Reshaping a minibinder for a DUF4426 protein

A phenylalanine sits on a helix of our target, a DUF4426 domain-containing protein from Gammaproteobacteria. Our 63-residue minibinder starts out meeting it with both a helix and strands.

Target sequence: MLKYAMALLFSLLAALPASAEQVQKAGKYNVHYAAFGSTFITPEIARTYDITRSRYVGLVNITVIDTSLPGDETHAVAIEIQGTARNLLGNIKELTFKEIREGTAIYYIAEVNHRNEETFTFDISVSNSQGLKSDLSFKQKFFVD

Starting binder: QNPKYLYALAIIFAQIQEEIAELRKNGGTVKKRTKVKGRFFELTLIREDGRFYFYLREVPENQ

The predicted pose of the binder on its target:
């Protein structure tokens, strides 16, 4: 296989709806996940939700949606959540998730201190009493900007 | 306040990882739109002088 064909295939796979939104399906639930620097949120949002906004702090955002419910509204559900962040040296940080509720939206935000160009592997488990059980793992590189 | 701001940001940010890496390397500006439950959001992301400047705003469908 030509290496340019392999690169094109990866680009096409990255454009798939699931990869574009970074979501893992777990039965009727969609587990949306993202990680990004805390300076990507506005100072207003950081103040509103008591989120640390710093060049040295990254955020992990988890939102679980029940897709079996009718209507156009987002059906976010409360979850039990735990997880770790492991860097390339093998150091492990336990994640403390804060539940943020706004109307029907429910977010789970964890803060992780980082150095410039530090890569973490996140291992996160989510569950509820209604049959949700999902384990996800993903990597994120953080920068001090 | 926009109750879906963090959700829209997370969706957009998940989509633009490669653009962020390109901006970090070469500078410039990226605009990205997404739809969240019938509402449209646009992120404008600027890399200048070693910093990111960004604006997330709700926009009409044909902005």
């Amino acid at each position: 296989m030509l290496k340019y064909a392999m690169a094109l295939l990866f680009s096409l796979l990255a454009a798939l709806p699931a990869s574009a939104e970074q979501v893992q399906k777990a039965g009727k639930y969609n587990v949306h996940y993202a990680a990004f620097g805390s300076t990507f949120i506005t100072p207003e949002i950081a103040r509103t939700y008591d989120i640390t906004r710093s060049r040295y702090v990254g955020l992990v955002n988890i939102t679980v949606i029940d897709t079996s419910l009718p209507g156009d509204e987002t059906h976010a559900v409360a979850i039990e959540i735990q997880g770790t962040a492991r860097n390339l040296l093998g150091n492990i940080k336990e994640l403390t998730f804060k539940e943020i509720r706004e109307g029907t939206a429910i977010y789970y935000i964890a803060e992780v201190n980082h150095r410039n160009e530090e890569t973490f592997t996140f291992d996160i488990s989510v569950s509820n009493s209604q049959g949700l059980k999902s384990d996800l793992s993903f990597k994120q590189k953080f920068f001090v900007d | 306040q926009n109750p879906k701001y963090l959700y829209a940001l997370a969706i957009i940010f998940a989509q633009i990882q490669e653009e962020i890496a390109e901006l970090r390397k070469n500078g410039g500006t990226v605009k990205k739109r997404t739809k969240v439950k019938g509402r449209f959001f646009e992120l404008t992301l600027i890399r200048e002088d070693g910093r990111f400047y960004f604006y997330l705003r709700e926009v009409p469908e044909n902005q």

That phenylalanine is the target's F40. Each trial mutates the parent, meaning the best design so far, and is judged against it. All structures and outcomes here are computed predictions, and real binding may differ.

Will the model bind the target less tightly after A10I and F54P? Result: no, far more tightly, by prediction, and this becomes the parent. On the binder's helix, A10 touches only target N61, while the larger I10 also reaches F36 and Y107, plausibly filling a hydrophobic gap. On the third strand, P54 keeps target F40 but trades T39 and I41 for T42. The pose shifts, and the backbone of binder residues 5 to 7 gains hydrogen bonds to target E102. Neither mutation can take sole credit.

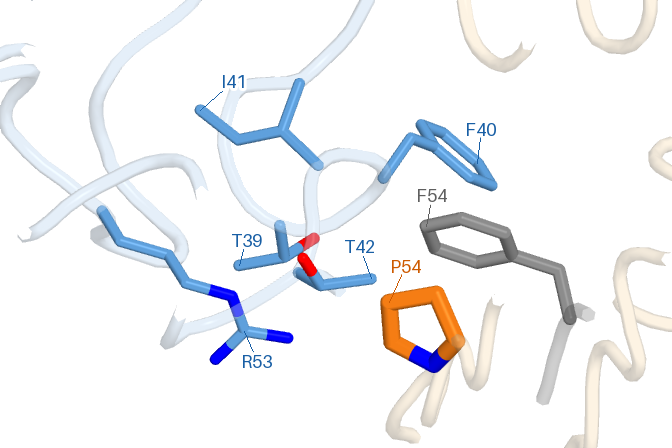
F54P beside target T39, F40, I41 and T42, with the old side chain gray, the new one orange and target residues blue. In every panel, a dashed line is a polar contact in that particular model; the description keeps to bonds found in a majority of the models.

Is I10S worth synthesizing for tighter binding? Result: no, it is predicted to bind worse. Serine hydrogen-bonds to target N61 but gives up F36 and Y107, suggesting that a polar bond cannot replace packing against these rings.

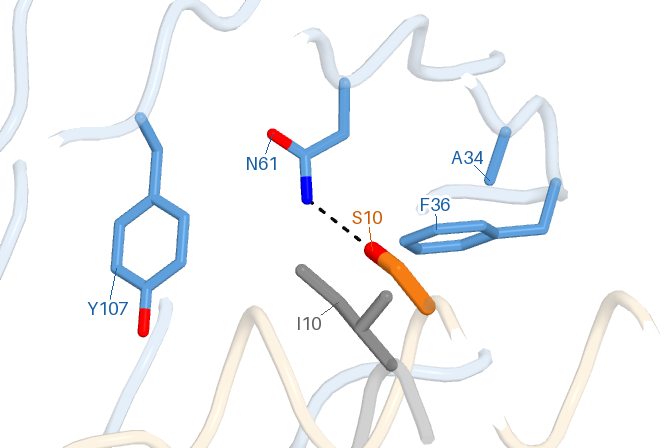
I10S with target F36, N61 and Y107.

Suppose A14L and R24N enter the binder's helix. What happens to binding? Result: it is expected to weaken. Residue 14 moves from target E21 to Q22. N24 still touches target F143, but this shorter, neutral side chain loses arginine's salt bridge to D145, a plausible part of the cost.

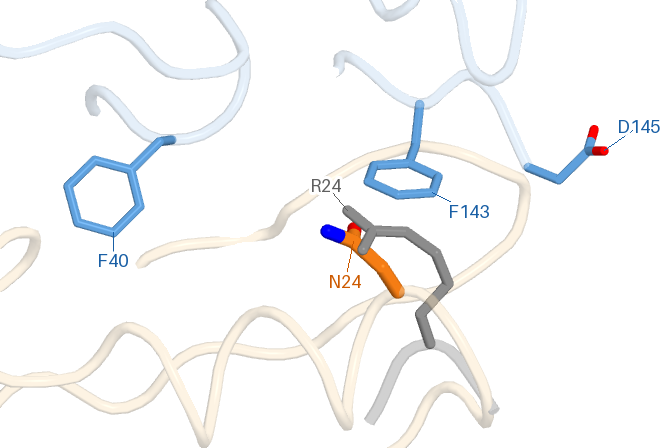
R24N with target F40, F143 and D145.

Will the predicted grip loosen after I11R and I20W? Result: yes, modelled binding is far weaker. On the helix, I11 grazes target E21, while R11 finds no steady partner. I20 rests on target F40, whereas W20 only brushes G37 and D145, and binder F52 loses F40 too. Tryptophan may be too bulky here, though R11 could share the blame.

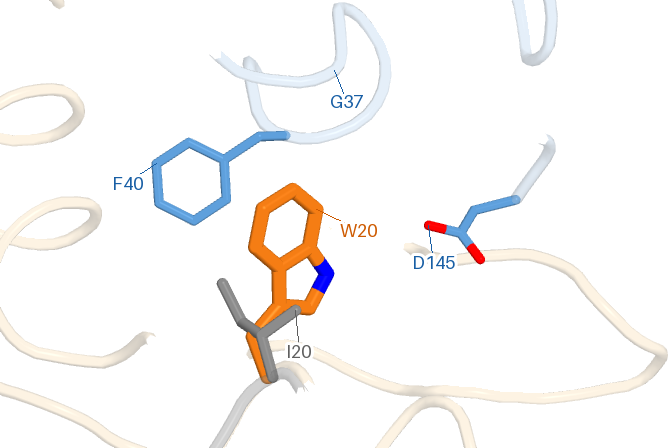
I20W with target G37, F40 and D145.

Is a variant with K4Y and Y5R worth making if tighter binding is the goal? Result: yes, it is predicted to bind better, and it becomes the parent. In the binder's opening loop, K4 hardly reaches target E102. Y4 bonds to it through the backbone, hydrogen-bonds to target T104 and lies against A105. R5 keeps tyrosine's contacts with target I45 and E102. The new contacts point to Y4, which offers both a ring and a hydroxyl, but it is never tested alone.

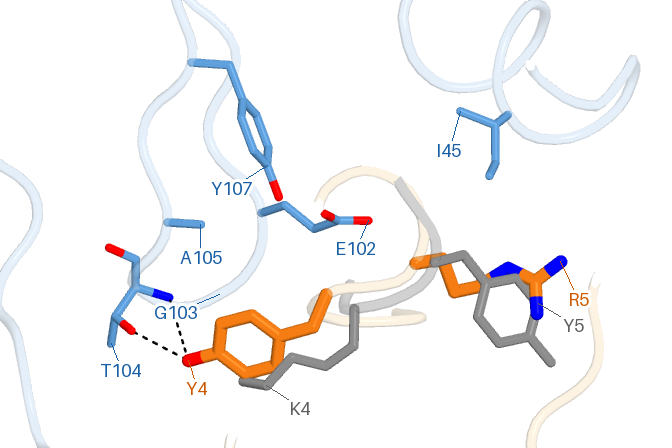
K4Y and Y5R with target I45, E102, T104 and A105.

What would I10V and R51S do to binding? Result: the model expects it to weaken. Valine, one carbon smaller, keeps target F36 and N61 but loses Y107. On the third strand, S51 removes a positive charge close to target R55, along with the packing there, and only skims D145. Any relief from repulsion seems too small to cover the lost packing.

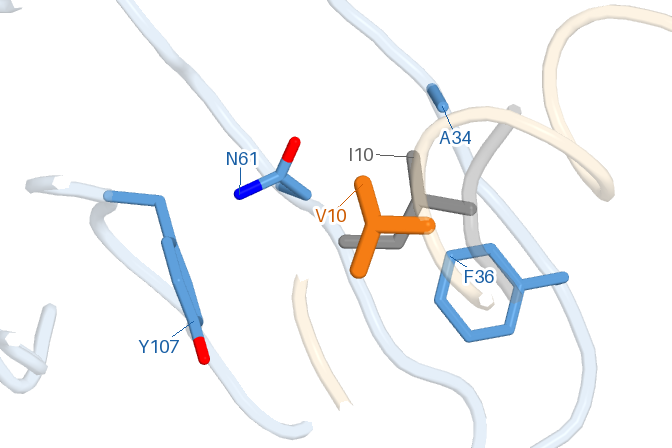
I10V with target F36, N61 and Y107.

Should we expect a looser hold after Y7H and P54S? Result: yes, predicted binding is weaker. H7 keeps the helix's contacts with target E102 and Y107 and adds a hydrogen bond to the latter. S54 exchanges packing on target F40 and T42 for a bond to F40's backbone, and binder F52 loses its backbone bond to target D145. The new polar contacts apparently do not repay these losses.

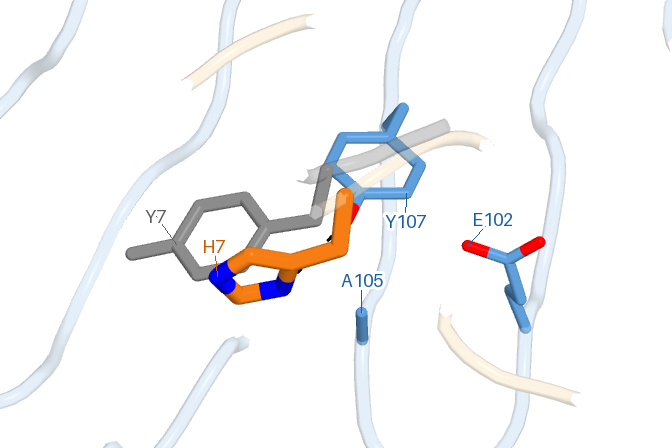
Y7H with target E102, A105 and Y107.

Does the pair L9N and R24V merit synthesis? Result: no, it is predicted to bind far worse. N9 still touches target I41 and I45 and bonds to the backbone of F40 and T42, but it places a polar amide among greasy side chains. V24 loses target F143 and D145, and the pose shifts. Either helix mutation could be responsible.

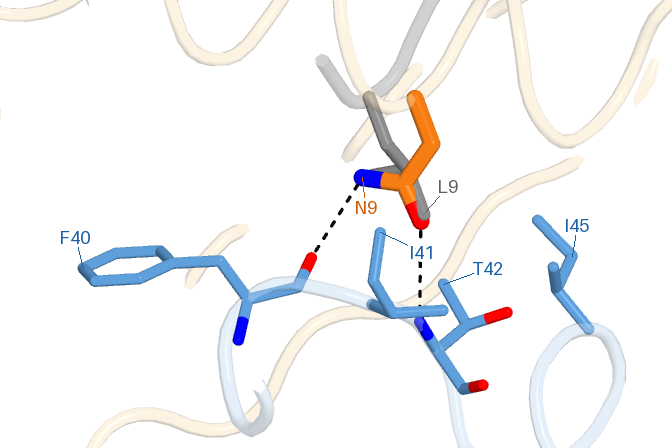
L9N with target F40, I41, T42 and I45.

Suppose the binder carries R5F and T34F. How does binding respond? Result: it is expected to weaken sharply. F5 keeps arginine's contacts with target I45 and E102, and residue 34, on the binder's first strand, has no steady target contact before or after. The contacts do not explain this drop.

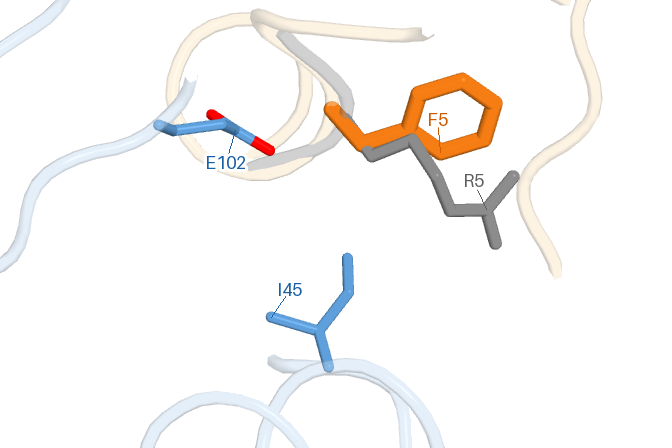
R5F with target I45 and E102.

Will modelled binding be less tight after Y7I? Result: no, it is predicted to be about equally tight, and the parent stays. Isoleucine preserves the backbone bonds to target E102 and Y107 and still leans on Y107, so this position appears not to need a ring.

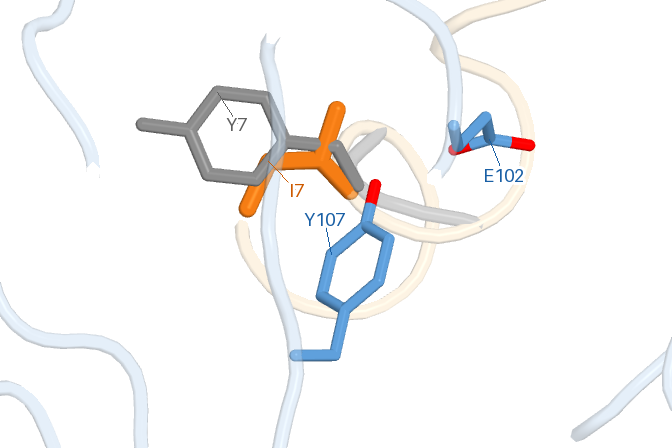
Y7I with target E102 and Y107, the old binder laid onto the new pose.

Is it worth synthesizing R24K with L45K? Result: no, the prediction is far worse. In the parent, R24 meets target F143 and D145, and L45, on the second strand, rests against target F40. The variant cannot be placed reliably, so its contacts are unknown. Lysine keeps the charge at 24, and a new charge beside F40 is a plausible culprit, but the effects cannot be separated.

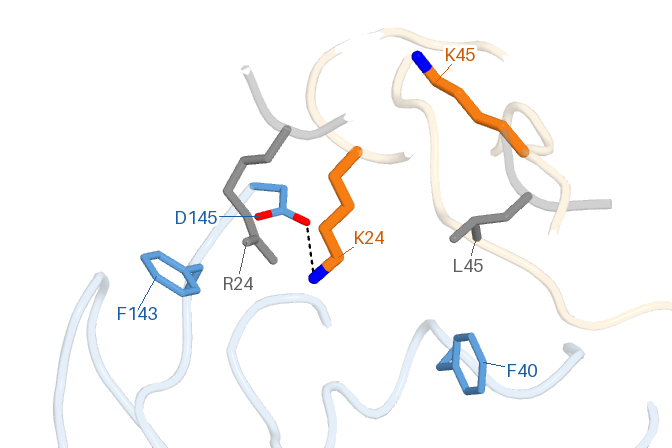
R24K and L45K with target F40, F143 and D145.

What happens if F52I and P54S enter the third strand? Result: computed binding falls steeply. Both parent residues touch target F40, and F52 also pairs its backbone with target D145. Neither replacement holds a steady contact, the pose shifts, and binder L45 leaves F40 as well. The strands seem to lose their hydrophobic footing.

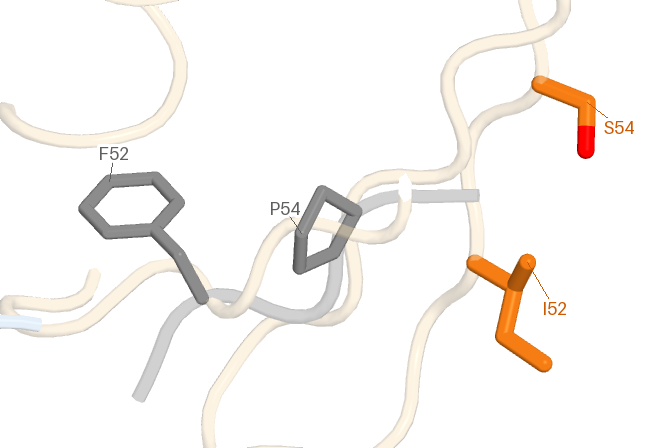
F52I and P54S, the old binder laid onto the new pose, with no target residue near enough to draw.

Is the target expected to be held less tightly after R5Y and R47Y? Result: yes, predicted binding weakens. Y5 retains target I45 and E102. On the second strand, R47 forms a salt bridge with target D145, which neutral Y47 merely grazes. That lost charge pair is the likelier cause.

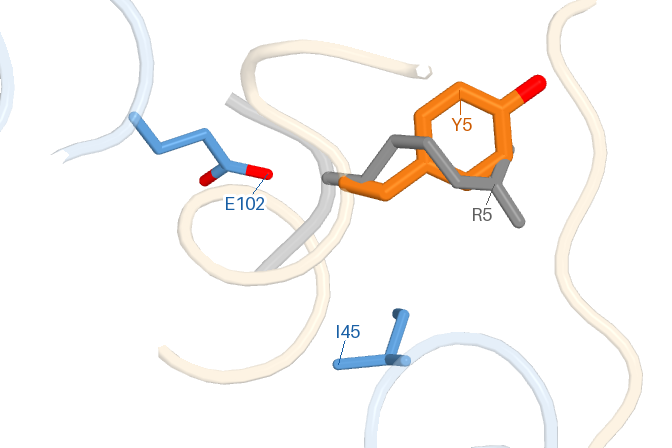
R5Y with target I45 and E102.

Is F13L worth making for tighter binding? Result: yes, it is predicted to bind better, and it becomes the parent. Both side chains reach from the helix to target F36 and F40. Elsewhere, binder L6 gains target I100, Y7 gains A105 and K37 forms a salt bridge with E73, while binder L9 loses target I45 and G50 its bond to R55. The smaller leucine may let the helix settle more comfortably.

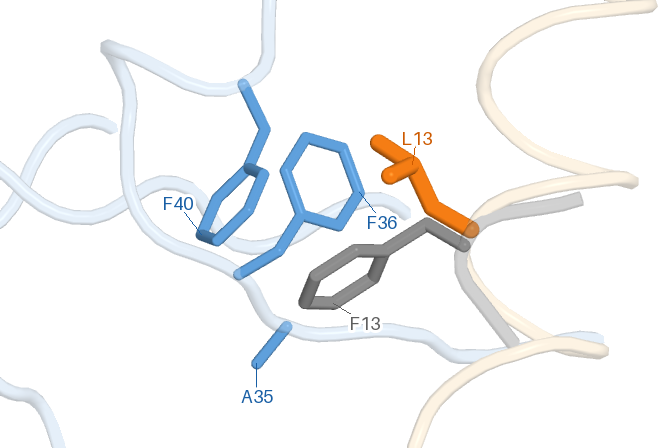
F13L with target A35, F36 and F40.

Suppose R51T and L56T are introduced into the third strand. What becomes of binding? Result: it is predicted to weaken greatly. R51 lies against target D145, and L56 lightly touches target T42 and I45. Neither threonine keeps a steady contact. The pose shifts and binder Y4 loses its bond to target E102, hinting that one or both positions help seat the binder.

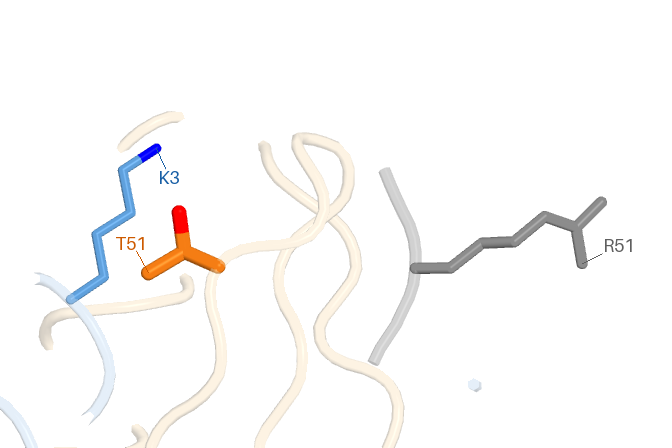
R51T with target K3, the old binder laid onto the new pose.

Will the predicted hold slacken after R24P? Result: yes, modelled binding is far weaker. Proline loses both the packing on target F143 and the salt bridge to D145. Lacking a backbone NH, it may also distort the binder's helix.

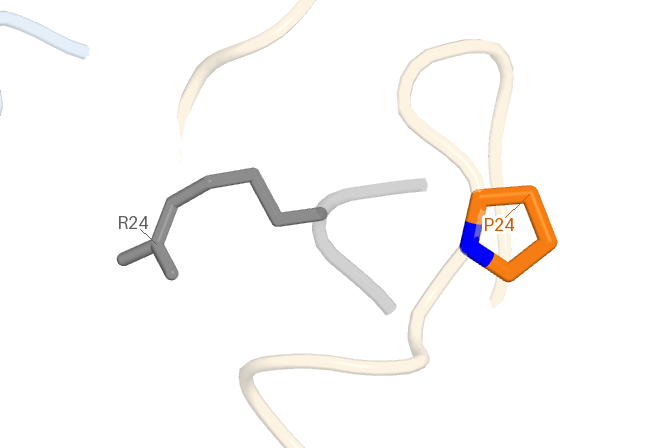
R24P, the old binder laid onto the new pose, with no target residue near enough to draw.

The best design carries K4Y, Y5R, A10I, F13L and F54P. It ranks far above the start, with a confidently predicted interface.

Final binder: QNPYRLYALIIILAQIQEEIAELRKNGGTVKKRTKVKGRFFELTLIREDGRFYPYLREVPENQ

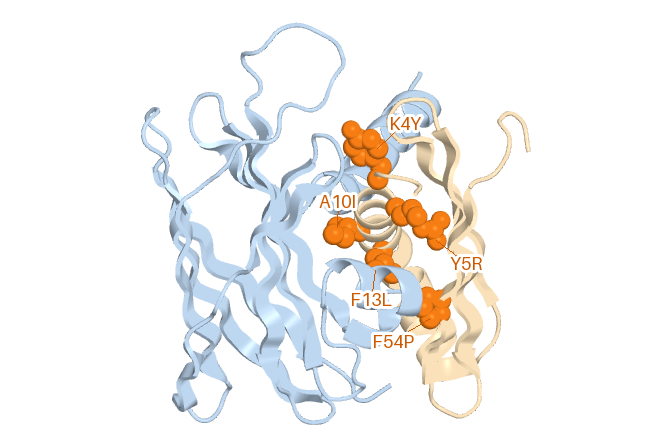
The whole final complex, target pale blue and binder pale orange, with side chains that differ from the start as orange spheres.

So what does this target want? The predictions favor hydrophobic cover for its F40, supplied by binder L13, I20, L45, F52 and P54, with leucine preferred to phenylalanine at 13. They favor a side chain at binder position 10 large enough to span target F36 and Y107, as isoleucine does. Near the start of the helix, the backbone of binder residues 4 to 7 bonds to target E102, Y4 engages target T104 and A105, and position 7 accepts tyrosine or isoleucine. Target D145 is best met by the binder's arginines at 24 and 47.

The predictions argue against shrinking position 10, giving up those salt bridges, putting proline at 24, or bringing polar, charged or oversized side chains to the patch around target F40. Much of that evidence comes from paired mutations, so the warnings against I10S and R24P, each tested alone, are the firmest.